The target is glutathione S-transferase GstB from Gammaproteobacteria.

Target sequence: MKLYTIVGSPNSRKVLAVIDHIGLDVEVEYLDLAAGDTQQPGYMALNPNAMVPTLVDGDLTLWESNAIIQYIADKAGADELYPKDLAQRADIARWQCW

Starting minibinder sequence: GIEEVIEVIESASKLSEKVKKEFKRLLKLLEKSGLANEKSLKKVKAMVKHLKKHPKNPIIETVANRYLIIYNGKNLKVYEI

All structures and effects described here come from computation, and none was measured in an experiment.

When E61A is introduced into the starting design, predicted binding improves. The binder's Glu61, in its first strand, lies against target Trp95, and alanine keeps that contact without the charge. Around it, binder Ile59 reaches Trp95, Ile60 pairs backbone to backbone with target Gln96, and Lys43 hydrogen-bonds to the backbone of target Trp98, while some contact with target Lys14 is lost. A small, nonpolar side chain may let the strand settle closer. This variant becomes the working design.

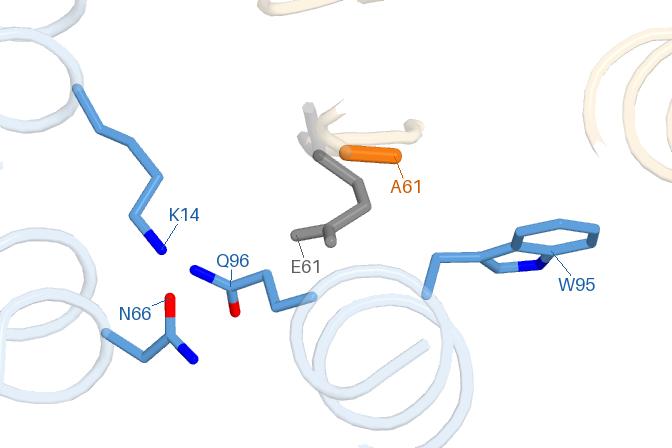
E61A near target Lys14, Asn66, Trp95 and Gln96, with the old side chain in gray, the new one in orange and target residues in blue. Here and below, any dashes link polar atoms that lie close in one sampled model; the text follows the consensus of the predictions, so the two can differ.

For the K43R variant, the interface is predicted to bind worse. Lys43, in the binder's third helix, rests against target Trp98 and hydrogen-bonds to its backbone. Arginine does the same and also bonds to the backbone of target Trp95, but binder Ala46 loses touch with that residue. The broader arginine tip may fit less comfortably despite the added bond, and lysine stays.

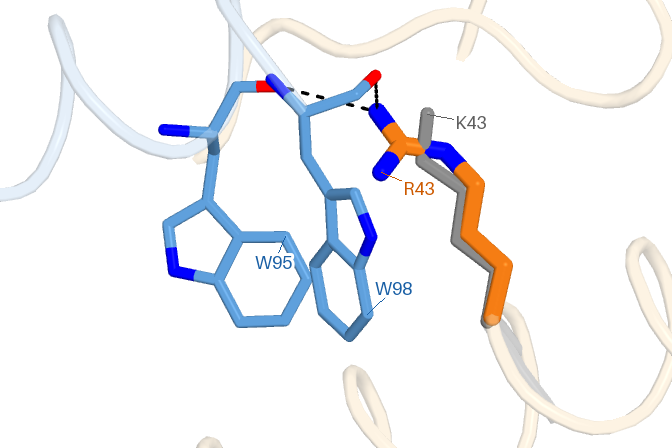
K43R beside target Trp95 and Trp98.

Relative to the working design, H50V weakens the modelled association. His50, on the same binder helix, both leans on target Trp95 and hydrogen-bonds to target Asp91. Valine keeps only the nonpolar contact, and binder Asn57 also loses its bond to target Gln88. New contacts from binder Ile60 and Thr62 apparently cannot replace these polar links, so histidine is kept.

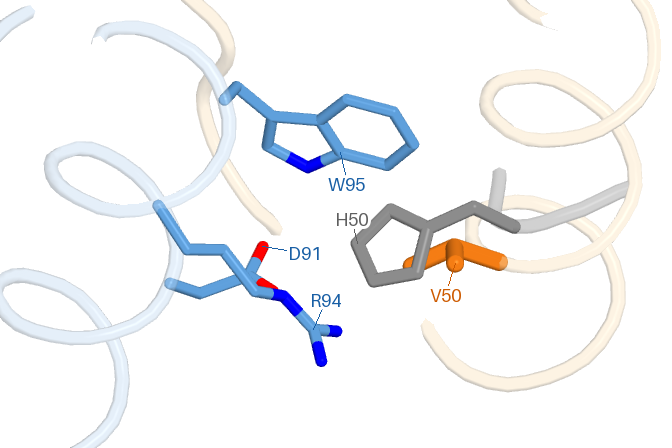
H50V with target Asp91, Arg94 and Trp95.

Combining A61E with I81V gives a large predicted setback. Restoring glutamate undoes the contacts that binder Lys43, Ile59 and Ile60 gained with alanine. At the binder's C-terminus, valine still touches target Arg13 but lacks the backbone hydrogen bond that Ile81 makes there. The reversal probably contributes, although both changes may share the cost, and neither is kept.

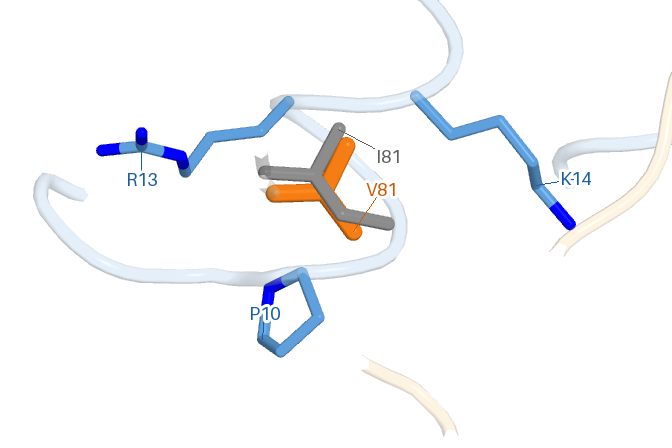
I81V near target Pro10, Arg13 and Lys14.

With K56T, the binder is expected to hold the target about as firmly as before. Lys56, in a binder loop, only grazes target Gln88, and threonine makes no lasting contact. There seems to be little to gain or lose here, and the working design is unchanged.

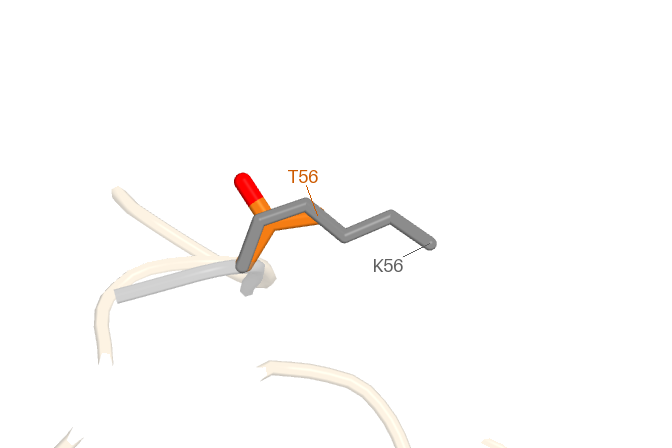
K56T, with no target residue close enough to draw.

When K43V is introduced, predicted binding falls sharply. Valine still meets target Trp98, but its short hydrocarbon side chain cannot hydrogen-bond to that residue's backbone. Since arginine also falls short, this binder position seems to suit lysine's particular combination of a long, slender chain and a compact charged tip. Lysine remains.

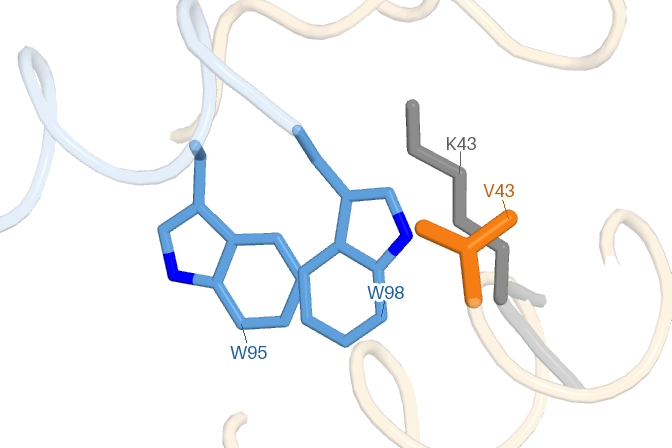
K43V beside target Trp95 and Trp98.

The N57K variant is predicted to bind far worse. From its loop, binder Asn57 hydrogen-bonds to both Gln88 and Asp91 of the target, whereas lysine merely brushes Asp91. A positive charge near an aspartate can look attractive, but the short amide, which both donates and accepts hydrogen bonds, probably matches the local geometry much better. Asparagine is retained.

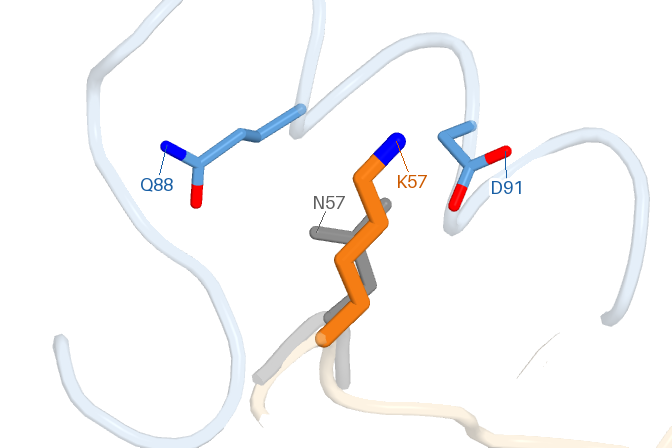
N57K with target Gln88 and Asp91.

Relative to the working design, M47S together with I70M leaves the computed association essentially unaltered. In the binder's third helix, serine touches target Trp95 as Met47 does. In its second strand, methionine meets the same target residues as Ile70: Val18, His21 and Leu81. Both changes may be tolerated, or their effects may cancel. The pair is not adopted.

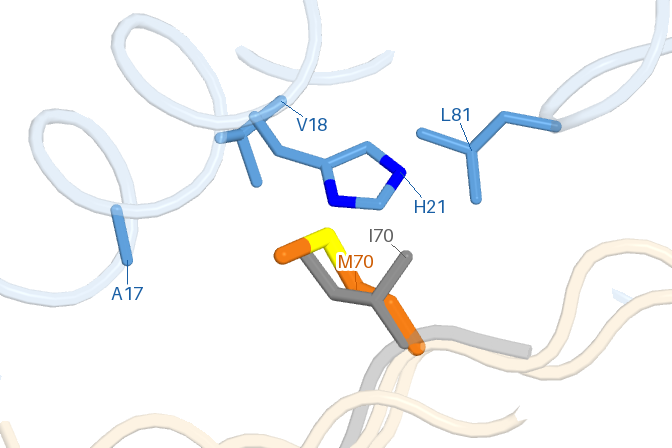
I70M among target Ala17, Val18, His21 and Leu81.

I60H is a predicted step back from the working design. Binder Ile60 sits against target Tyr82 and Gln96. Histidine preserves the backbone pairing with Gln96, trades Tyr82 for target Leu81 and Ile92, and adds hydrogen bonds to Gln96 and the Leu81 backbone. However, binder Pro58, Ala61 and Ile70 each lose a nonpolar contact. Burying a polar ring in this greasy patch may cost more than its bonds return, so isoleucine stays.

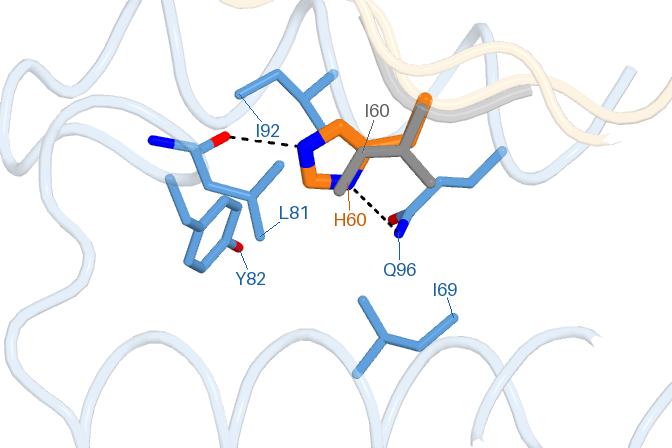
I60H among target Ile69, Leu81, Tyr82, Ile92 and Gln96.

With K74G, the binder is predicted to hold the target more firmly. Neither lysine nor glycine at this binder loop position makes sustained contact with the target, so the effect appears indirect. Nearby, binder Asn72 leaves target Glu80, hydrogen-bonds to target His21 and touches target Leu81, which binder Ile70 releases. Binder Ile60 also reaches target Ile92. Glycine permits backbone angles that other residues resist, and may ease the turn between the second and third strands. K74G joins the working design.

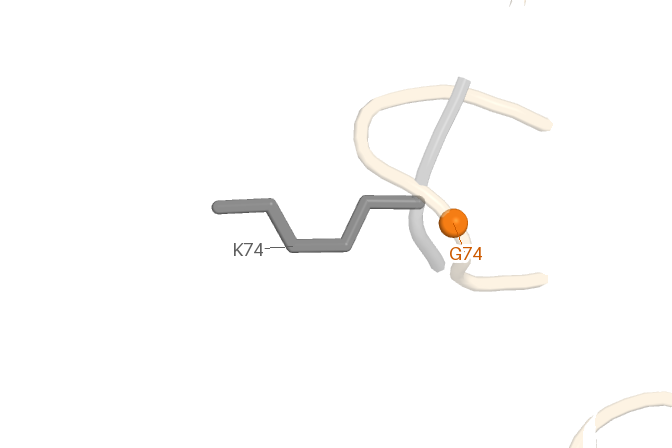
K74G, with no target residue near enough to show.

When N57H and I70Y are introduced together, predicted binding is greatly weakened. Histidine at binder position 57 keeps the hydrogen bond to target Asp91 but only rests against target Gln88. Tyrosine at position 70 stays by target His21 and exchanges Val18 for Leu81, while binder Asn72 loses its hold on both His21 and Leu81. Either ring could be too bulky, but their effects cannot be separated, and both changes are dropped.

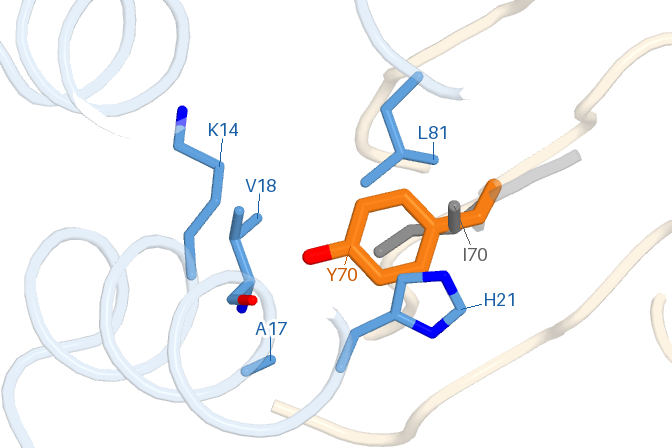
I70Y near target Lys14, Ala17, Val18, His21 and Leu81.

For the P58L variant, the modelled interface binds much worse. Binder Pro58 nestles among target Leu81, Pro83 and Ile92, and leucine no longer touches Leu81. The bonds from binder Asn57 to target Gln88 and from binder Asn72 to target His21 also disappear. Because leucine is nonpolar too, the likely advantage of proline is its compact, rigid ring, which can set the shape of the loop. Proline is kept.

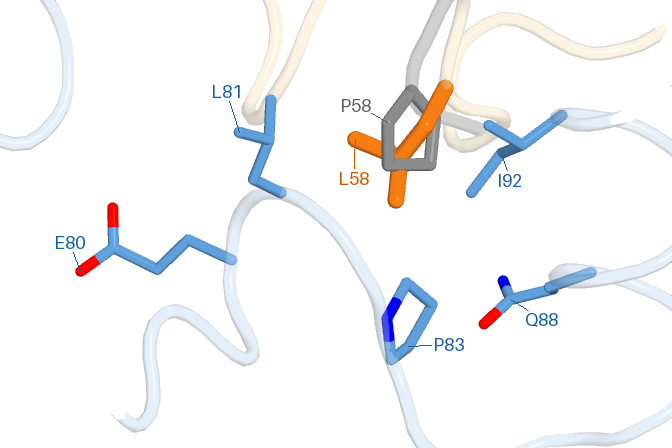
P58L with target Glu80, Leu81, Pro83, Gln88 and Ile92.

Relative to the working design, I70R markedly weakens the predicted association. Arginine trades isoleucine's contact with target Val18 for one with Leu81 and forms a hydrogen bond to target His21. At the same time, binder Tyr79 loses both its hydrogen bond and its ring contact with His21. The long, charged side chain seems to displace a better partner in a largely nonpolar spot, and the change is discarded.

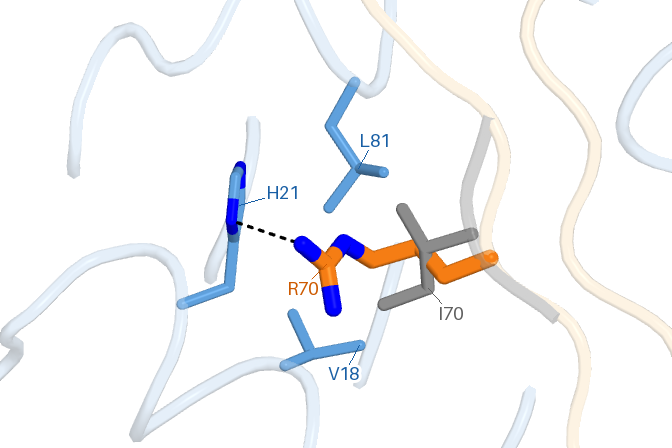
I70R beside target Val18, His21 and Leu81.

N72R is computed to be a regression from the working design. Like Asn72 in the binder's second strand, arginine hydrogen-bonds to target His21 and touches target Leu81. It also lies along His21 and forms a salt bridge with target Glu80. The contacts do not explain the decline, though immobilizing and partly dehydrating a flexible, charged side chain can be costly. Asparagine stays.

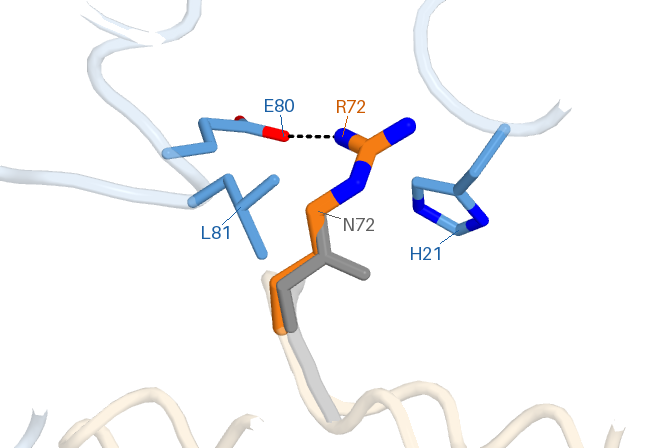
N72R with target His21, Glu80 and Leu81.

With S13E, the predicted grip on the target is about the same. This binder loop position makes no persistent target contact as either serine or glutamate, so the new charge presumably faces solvent. The working design keeps serine.

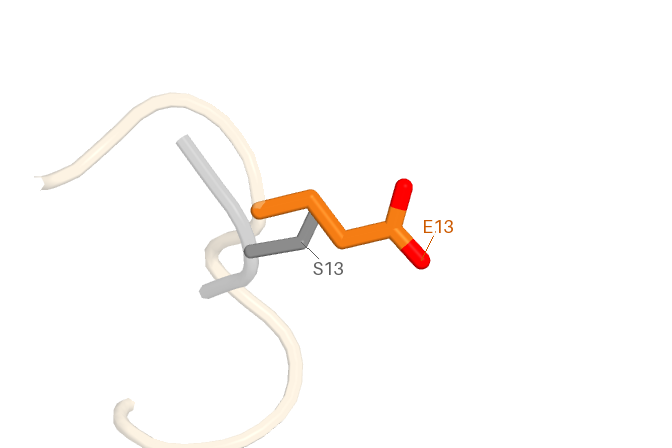
S13E, with no target residue within drawing distance.

When I70L and K77Y are introduced together, predicted binding improves. Leucine keeps binder position 70 nonpolar and against target His21, while shifting from Val18 to Leu81. In the third strand, tyrosine replaces Lys77 against the same histidine, offering it a flat aromatic face. Elsewhere, binder Ile60 exchanges target Tyr82 for Ile69, binder Glu80 gains a backbone hydrogen bond with target Arg13, and binder Asn57 lets go of target Asp91. A snugger enclosure of His21 may explain the gain, but neither change can be credited alone. Both are carried forward.

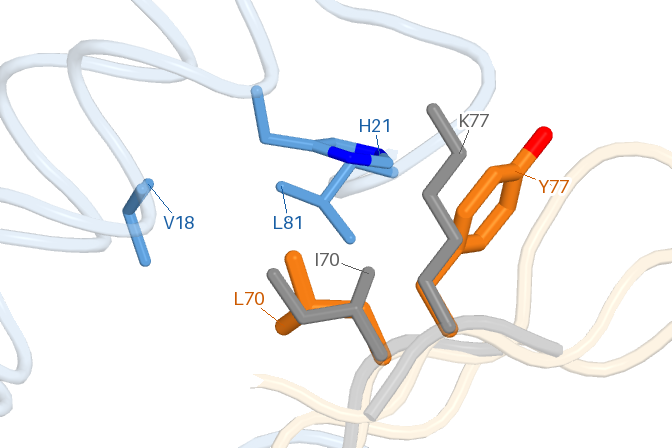
I70L and K77Y near target Val18, His21 and Leu81.

For the variant carrying M47L and N72M, the interface is predicted to bind worse. Leucine preserves the contact of binder position 47 with target Trp95. Methionine at position 72 touches target His21, Glu80 and Leu81 but cannot reproduce asparagine's hydrogen bond to His21. That loss is a plausible cause, although M47L may contribute and arginine fares poorly even with the bond intact. Neither change is kept.

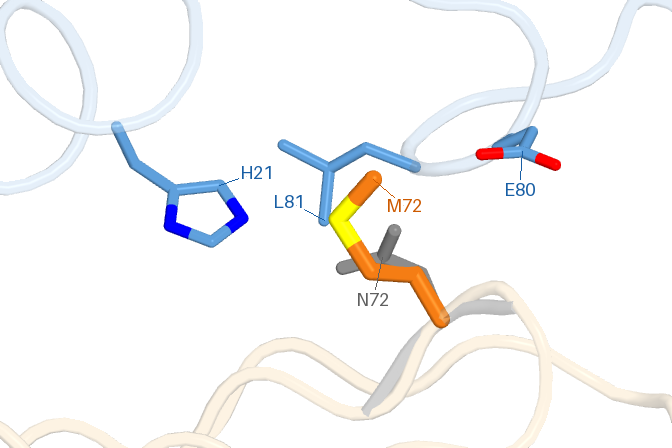
N72M with target His21, Glu80 and Leu81.

The best design overall carries E61A, I70L, K74G and K77Y. Its interface is modelled with confidence, and it is predicted to bind far better than the starting design.

Final sequence: GIEEVIEVIESASKLSEKVKKEFKRLLKLLEKSGLANEKSLKKVKAMVKHLKKHPKNPIIATVANRYLILYNGGNLYVYEI

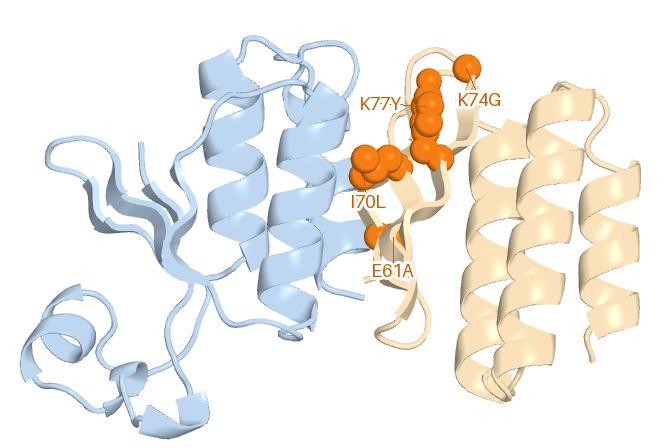
The final complex, with the target in pale blue, the binder in pale orange and side chains that differ from the start as orange spheres.

Around target Trp95 and Trp98, the predictions favor a binder helix with lysine at position 43 to reach the Trp98 backbone, and histidine at 50 to link Trp95 with target Asp91. Binder Ala46, Met47 and Ile59 add nonpolar cover for the tryptophans, and position 61 does better as alanine than as glutamate. In the connecting loop and first strand, the favored residues are Asn57, bonded to target Gln88, a rigid Pro58, and a nonpolar Ile60 that lies against target Leu81 and Ile92 while pairing with the Gln96 backbone.

Around target His21, the predictions favor an aliphatic side chain at binder position 70, with leucine there and tyrosine at 77 as the best combination tried. They also favor the small amide of Asn72 and the ring of Tyr79, both hydrogen-bonded to the histidine, and glycine in the loop at 74. The binder's C-terminal residues complete the interface at target Arg13 and Lys14, whereas the changes tried at binder positions 13 and 56 make little difference.

The predictions argue against polar or charged replacements at binder positions 60 and 70, against removing the hydrogen-bonding groups at 43 and 50, and against longer side chains at 57, 58 and 72. On this target, an added hydrogen bond or salt bridge does not by itself improve predicted binding, and side chains whose size and polarity suit their neighbors are favored.